Student: The target is the LemA protein from Asanoa ferruginea: MLALLGTVVGASVTLFADRVRARRDQNLRRHETLRNAYGTYLGALHTTSEELRAVSLGEHAADVSRQSAARTAFRSAKLNIHREQLVLLAPERAVLAGDEAFRTLRELRDVVAEGGDLQSVEYQQVLDRYQAALGTLRDVMRADLGSPALGHGVTF

The starting minibinder is: SFDDLTQEEKIEGYEAFLNLVLRAEAGEATEEEEEALEAAGYDGDEDLDLRAIFRRYIDYVMARQ

Folding the sequences together gives this model.
């Protein structure tokens, strides 16, 4: 297995330049992929939260139980799959913030399934925690996307 | 088996596995891919332990090679 990390030992200037270019191109693709993964995850969270809110208001087919509607609302945007994709791409602080948003939204699903709505204290408490987790997640993602590449501390 | 993979191989395989699951959810997986997912225990439940399913998926696929 050949590591792509950081070494251009013994190569000609041309081979060194090629390795630097390839590493830079790879980093740019990773940043774009990360940006897309962040957007996808945030979109999935938003869709899931809006569908859960709709279920809490009784906005589901009359022949579908509230419990079934809440589980479908949580599943429909594939949030669990997108969270795992984030785990593969994001730094730990973004993963942890994403996990908190996921867990609070899953808790909201369970509250809604049991009949909770905007008038319920439990619903409001979980929603507040979700909104705080979402805010933290957005801040972490914005900081991560705005961070310079590794090595900026090196003086030449 | 799954335990014979390096961490890098597990990560790359898991990325591919998650894309396969998304294709399967969209009805775009092959019959063979659907069979392997079912054998691994994937049933679309939103609470599934996808990493455990992935492990079983890899063991299933590698045993057939």
């Amino acid at each position: 297995m050949l590591a792509l990390l950081g070494t251009v030992v013994g190569a000609s200037v041309t081979l060194f330049a090629d390795r630097v270019r390839a590493r830079r191109d790879q980093n740019l693709r990773r940043h774009e992929t990360l940006r897309n993964a962040y957007g996808t995850y945030l979109g999935a969270l938003h869709t899931t939260s809006e569908e859960l809110r709709a279920v809490s208001l009784g906005e589901h087919a009359a022949d579908v139980s509230r419990q079934s509607a809440a589980r479908t609302a949580f599943r429909s945007a594939k949030l669990n799959i997108h969270r795992e994709q984030l785990v593969l791409l994001a730094p730990e602080r973004a993963v942890l913030a994403g996990d908190e948003a996921f867990r609070t939204l899953r808790e909201l699903r369970d509250v809604v399934a049991e009949g909770g709505d905007l008038q319920s204290v439990e619903y409001q408490q979980v929603l507040d925690r979700y909104q705080a987790a979402l805010g933290t997640l957005r801040d972490v993602m914005r900081a991560d996307l705005g961070s310079p590449a590794l090595g900026h501390g090196v003086t030449f | 088996s799954f335990d014979d993979l390096t961490q890098e191989e597990k990560i790359e395989g898991y990325e591919a596995f998650l894309n396969l699951v998304l294709r399967a959810e969209a009805g775009e997986a092959t019959e063979e891919e659907e069979e392997a997912l079912e054998a691994a225990g994937y049933d679309g439940d939103e609470d599934l332990d996808l990493r455990a399913i992935f492990r079983r998926y890899i063991d299933y696929v590698m045993a057939r090679q």

Tutor: None of these binders has been made or tested, so every structure and binding effect we discuss is a prediction.

Student: Does M62R cost us anything in binding?

Tutor: No, it brings a large predicted gain. Neither methionine nor arginine at this spot in the binder's third helix keeps a steady contact with the target, so the contacts don't explain it. This mutant becomes the template, the best design so far, on which the next is built.

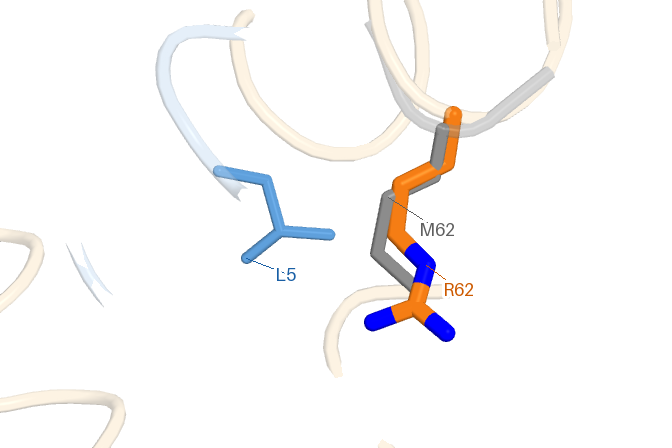
M62R near target Leu5, with the old side chain gray, the new one orange and target residues blue. In every panel, a dashed line is a polar contact in that particular model; the text counts only contacts that most of the models share.

Student: Do E12S, G13V and L20W together make the binder stick better?

Tutor: No, predicted binding is worse, so the template stays. These first-helix positions had no steady target contacts. Now Ser12 meets target Phe16 and the binder's Val13 meets the target's Val13, while Trp20 finds no partner. The binder shifts and its Asp47 loses a salt bridge to target Arg109, which may outweigh the new packing. No substitution can be blamed individually.

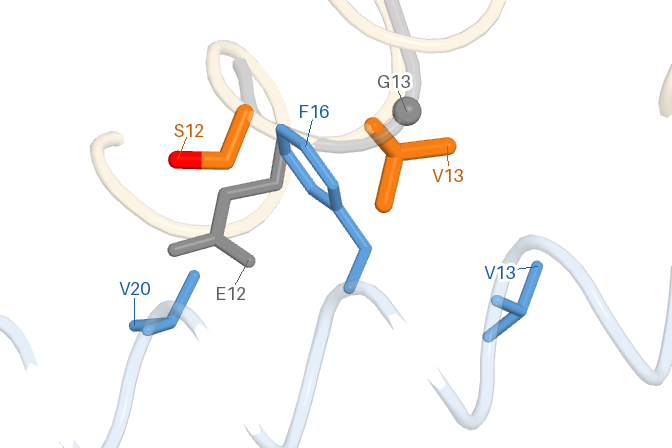
E12S and G13V with target Val13, Phe16 and Val20.

Student: Does Y57L damage the interface?

Tutor: Yes, binding likely suffers, and we keep tyrosine. Neither side chain at this third-helix position steadily touches the target, yet the binder moves. Perhaps the ring supports the binder's own fold, but the contacts can't tell us.

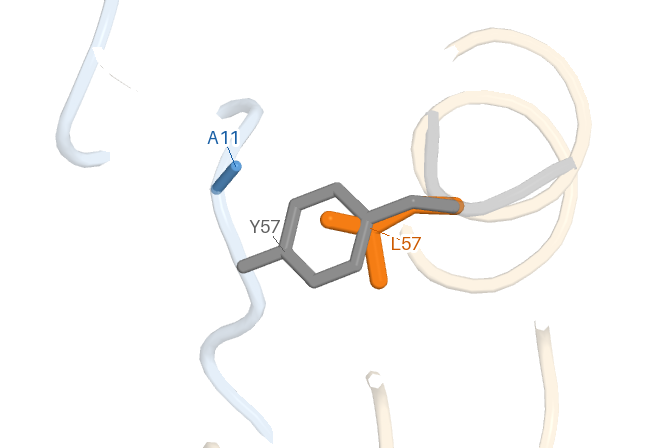
Y57L near target Ala11.

Student: Would V21L tighten or loosen the grip?

Tutor: Tighten it, by prediction, and this becomes the template. Both residues pack against target Ile81 from the binder's first helix. Leucine reaches farther, so it plausibly fits that hydrophobic neighbor more snugly.

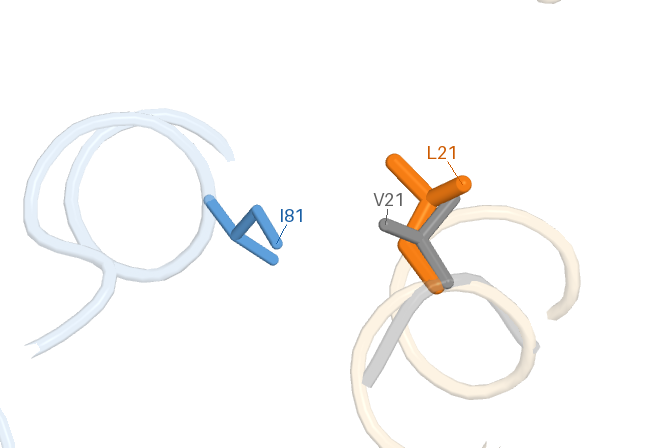
V21L beside target Ile81.

Student: How do you rate N19F, D43T and G44F together?

Tutor: Very harmful, most likely, so none is kept. The binder's Asn19 hydrogen-bonds to target Gln85, which phenylalanine only grazes. In the binder's loop, Thr43 has no steady partner and Phe44 makes a backbone hydrogen bond to target Arg75. The binder also shifts and picks up the target's tail at Val154 and Phe156. Losing the Gln85 bond may matter, but it isn't isolated here.

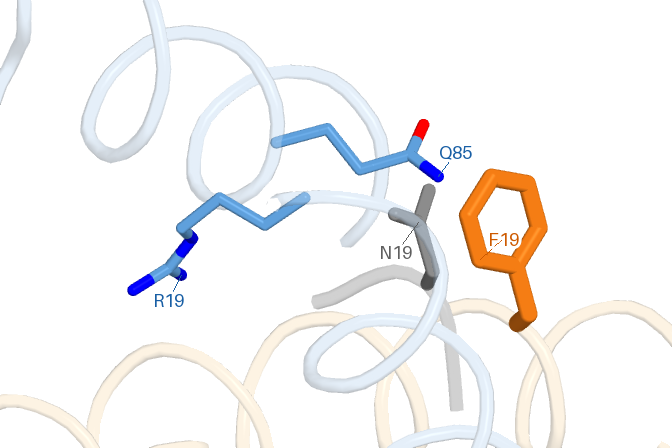
N19F with target Arg19 and Gln85.

Student: Do Q7E, E12A and D43V cost us any binding?

Tutor: No, predicted binding improves, and all three enter the template. Of the old residues, only Glu12 even brushed the target, at Arg19, and none of the new ones makes steady contact. The binder resettles: its Glu25 gains a salt bridge to target Arg75, while its Glu46 lets go of target Phe74 and Arg109. The benefit may be indirect, and it belongs to the set.

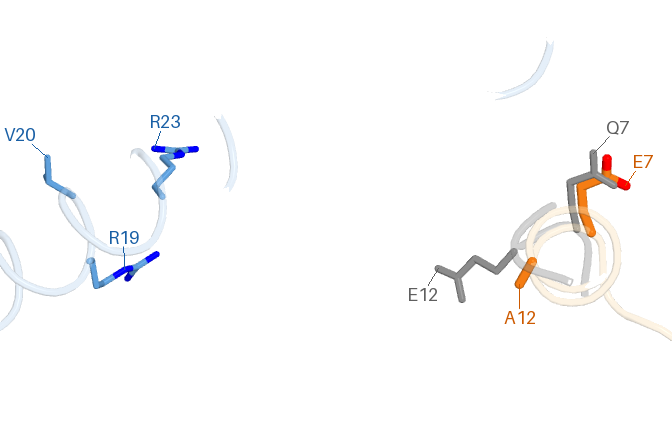
E12A and Q7E with target Arg19, Val20 and Arg23.

Student: Does L50F make the binder stick better?

Tutor: No, predicted binding is far worse, and leucine stays. Both residues pack from the third helix against target Asn80, Ile81 and Glu84. With the ring, though, the binder shifts, and target Arg109 pairs with its Glu46 instead of Asp47. I infer that phenylalanine is too bulky for this spot.

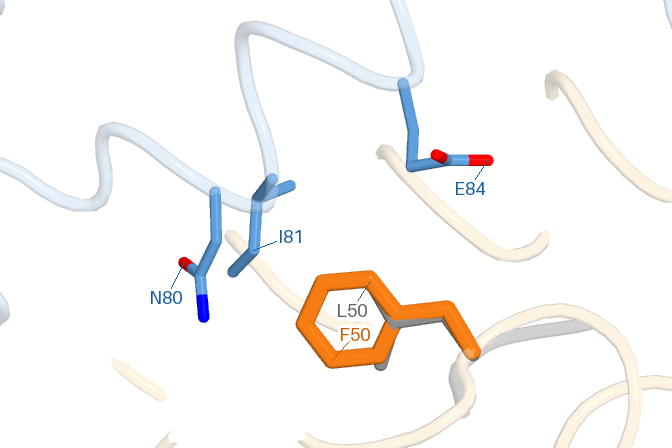
L50F against target Asn80, Ile81 and Glu84.

Student: Can you tell me whether E25T damages the interface?

Tutor: Yes, binding likely suffers, so the template is unchanged. Threonine in the first helix still packs on target Lys78 but, being short and uncharged, loses glutamate's salt bridge to target Arg75. The binder's Glu46 takes over that bridge, apparently without making up the loss.

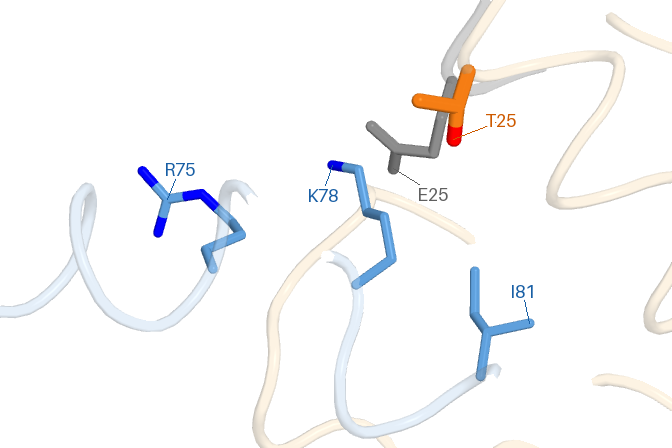
E25T with target Arg75, Lys78 and Ile81.

Student: Would Y42E tighten or loosen the grip?

Tutor: Loosen it greatly, by prediction, leaving no reliable placement on the target. We keep Tyr42, a loop residue that only skims target Arg75 and Ile81. Such light contact doesn't explain the loss; the ring may help hold the loop in shape.

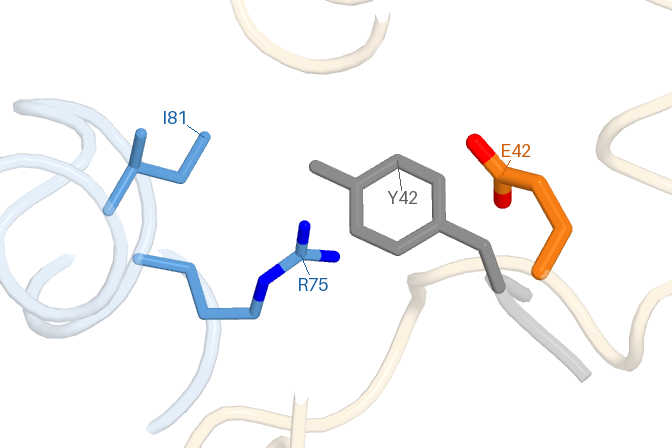
Y42E overlaid beside target Arg75 and Ile81.

Student: How do you rate L21V on the present template?

Tutor: Very harmful, most likely, so leucine remains. Valine still touches target Ile81, but the binder shifts, and new contacts from its Glu46 don't rescue it. This agrees with the earlier swap in the opposite direction and suggests that reach matters.

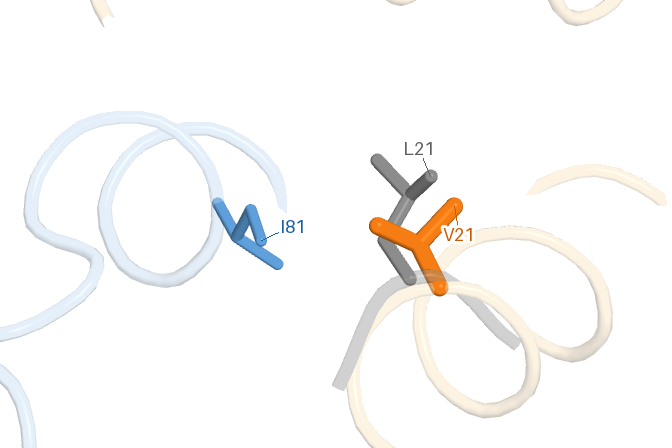
L21V beside target Ile81.

Student: Do E15D, L18F and L21Y cost us anything?

Tutor: Yes, a great deal of predicted binding, and all are dropped. In the template's first helix, Glu15 packs on target Leu88, Leu18 on target Ile81, Glu84 and Gln85, and Leu21 on target Ile81. The mutant has no dependable bound arrangement. Two rings may crowd Ile81, though the shorter aspartate could also contribute.

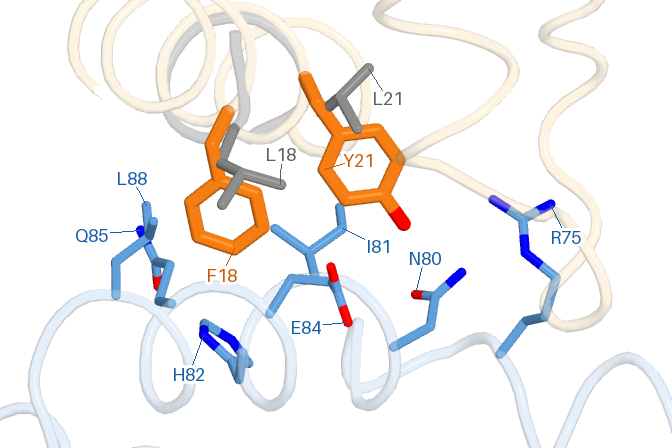
L18F and L21Y overlaid near target Ile81, Glu84, Gln85 and Leu88.

Student: Do E25W, D45G and D47P improve binding?

Tutor: No, predicted binding is far worse, with no convincing docking, so the template stands. Its Glu25 pairs with target Arg75, while in its loop Asp45 rests on target Arg71 and Asp47 pairs with target Arg109. Removing three acids probably spoils the match to this positive surface, and glycine and proline may also reshape the loop.

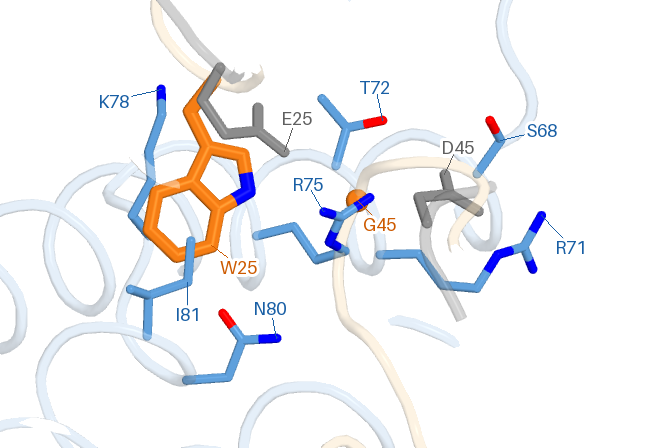
E25W and D45G overlaid near target Arg71, Arg75 and Lys78.

Student: Does L21H damage the interface?

Tutor: Yes, binding likely suffers badly, and we keep leucine. Histidine still contacts target Ile81, but a flat, polar ring is probably a poor partner for it. Together with valine, this suggests the position needs both length and hydrophobic character.

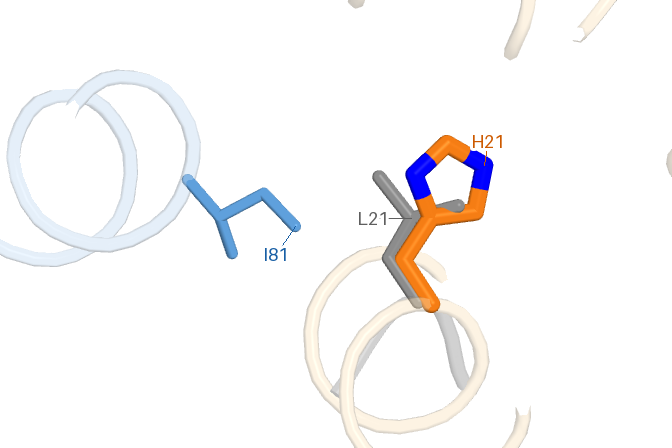
L21H beside target Ile81.

Student: Would L50N tighten or loosen the grip?

Tutor: It is expected to loosen it sharply, so it isn't kept. Leucine's packing on target Asn80, Ile81 and Glu84 dwindles to glancing contact, and the binder moves. Asparagine is close in size but polar, while phenylalanine was hydrophobic but larger, so both size and chemistry seem to count.

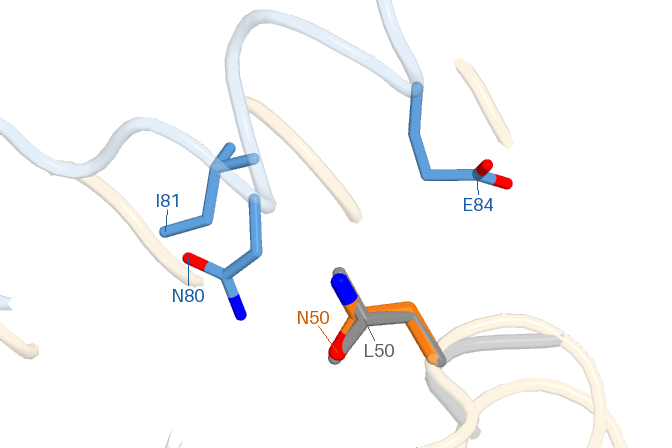
L50N with target Asn80, Ile81 and Glu84.

Student: How do you rate E25K?

Tutor: Very harmful, most likely, and glutamate stays. Lysine packs on target Lys78 and Ile81, but the salt bridge to target Arg75 is gone. The binder shifts, and its Gly44 loses a backbone hydrogen bond to that same arginine. Repulsion from the positive neighbors could explain why lysine fares worse than neutral threonine.

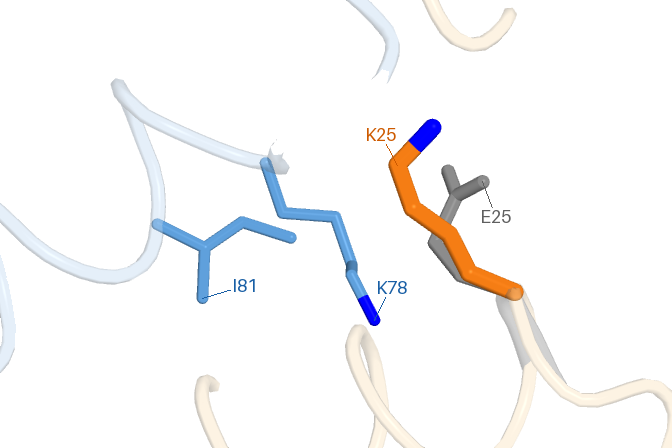
E25K with target Lys78 and Ile81.

Student: Does L18A cost us binding?

Tutor: Yes, the predicted loss is large, so the template is unchanged. Leucine spans target Ile81, Glu84 and Gln85, whereas alanine reaches only Gln85. The binder shifts and its Glu15 comes off target Leu88, suggesting that Leu18 helps seat the first helix.

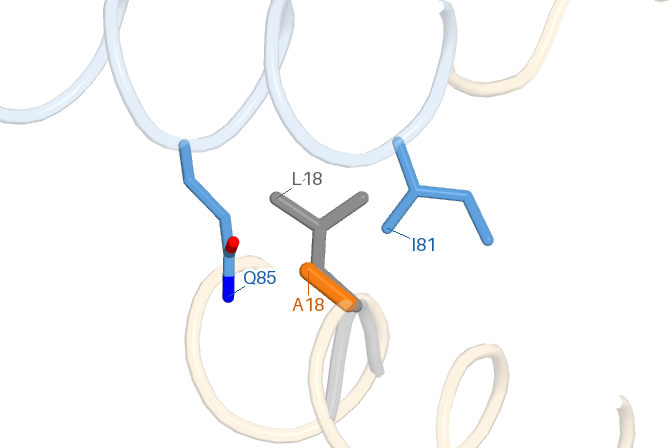
L18A with target Ile81 and Gln85.

Student: Does D47L make the binder stick better?

Tutor: No, predicted binding falls steeply, and no trustworthy complex emerges. Leucine is similar in shape to aspartate but cannot form its salt bridge to target Arg109, which points to the charge. We keep aspartate.

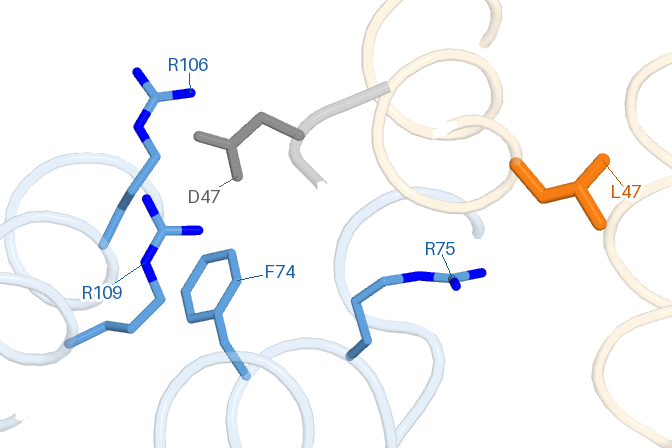
D47L overlaid near target Phe74, Arg75, Arg106 and Arg109.

Student: Does D47S damage the interface?

Tutor: Yes, binding likely suffers greatly, so aspartate stays. Serine loses the bridge to target Arg109 and finds no steady partner. As the binder shifts, its Glu25 also parts from target Arg75 and its Glu15 from target Leu88. Polarity alone seems no substitute for the charge.

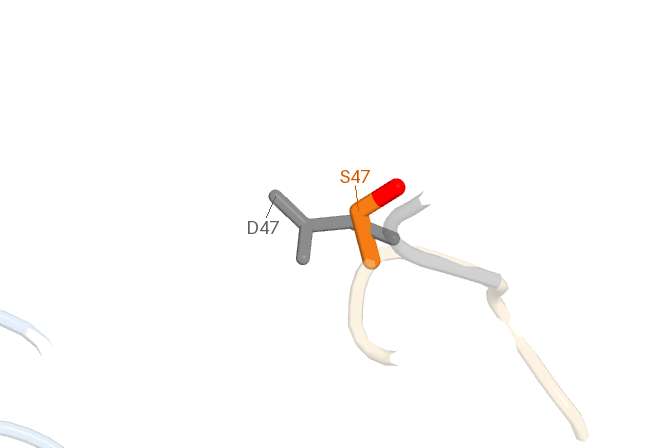
D47S, with no target residue close enough to be drawn.

Student: Which design comes out best overall?

Tutor: The template carrying Q7E, E12A, V21L, D43V and M62R, which is predicted to bind far better than the start, with a confidently modelled interface: SFDDLTEEEKIAGYEAFLNLLLRAEAGEATEEEEEALEAAGYVGDEDLDLRAIFRRYIDYVRARQ

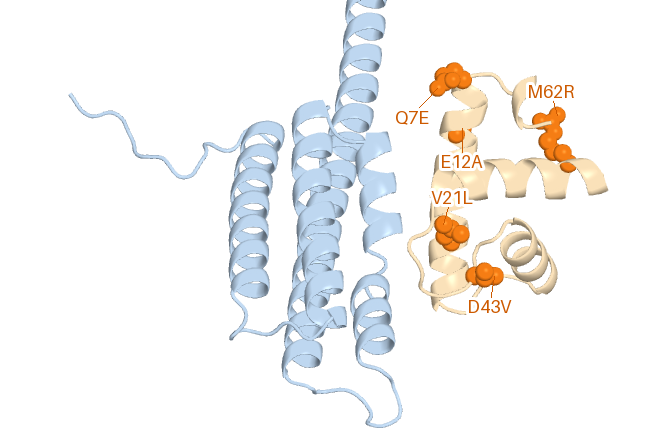
The final complex, with the target pale blue, the binder pale orange and side chains that differ from the start as orange spheres.

Student: What does this target want from a binder?

Tutor: The predictions favor leucines at binder positions 18, 21 and 50, gathered around target Ile81. They also favor acids facing the target's arginines: Glu25 for Arg75 and Asp47 for Arg109.

Around these, the binder's Tyr14 and Arg51 bond to target Glu84, its Asn19 bonds to target Gln85, and its Leu22 packs on target Lys78, Ile81 and His82, though none was changed on its own. Binder Arg62, Tyr42 and Tyr57 are favored too, despite little or no direct contact.

The predictions argue against shrinking those three leucines, replacing them with rings or polar residues, and neutralizing or reversing the two acids. New contacts elsewhere are no assurance of better predicted binding when that hydrophobic cluster or those salt bridges are disturbed.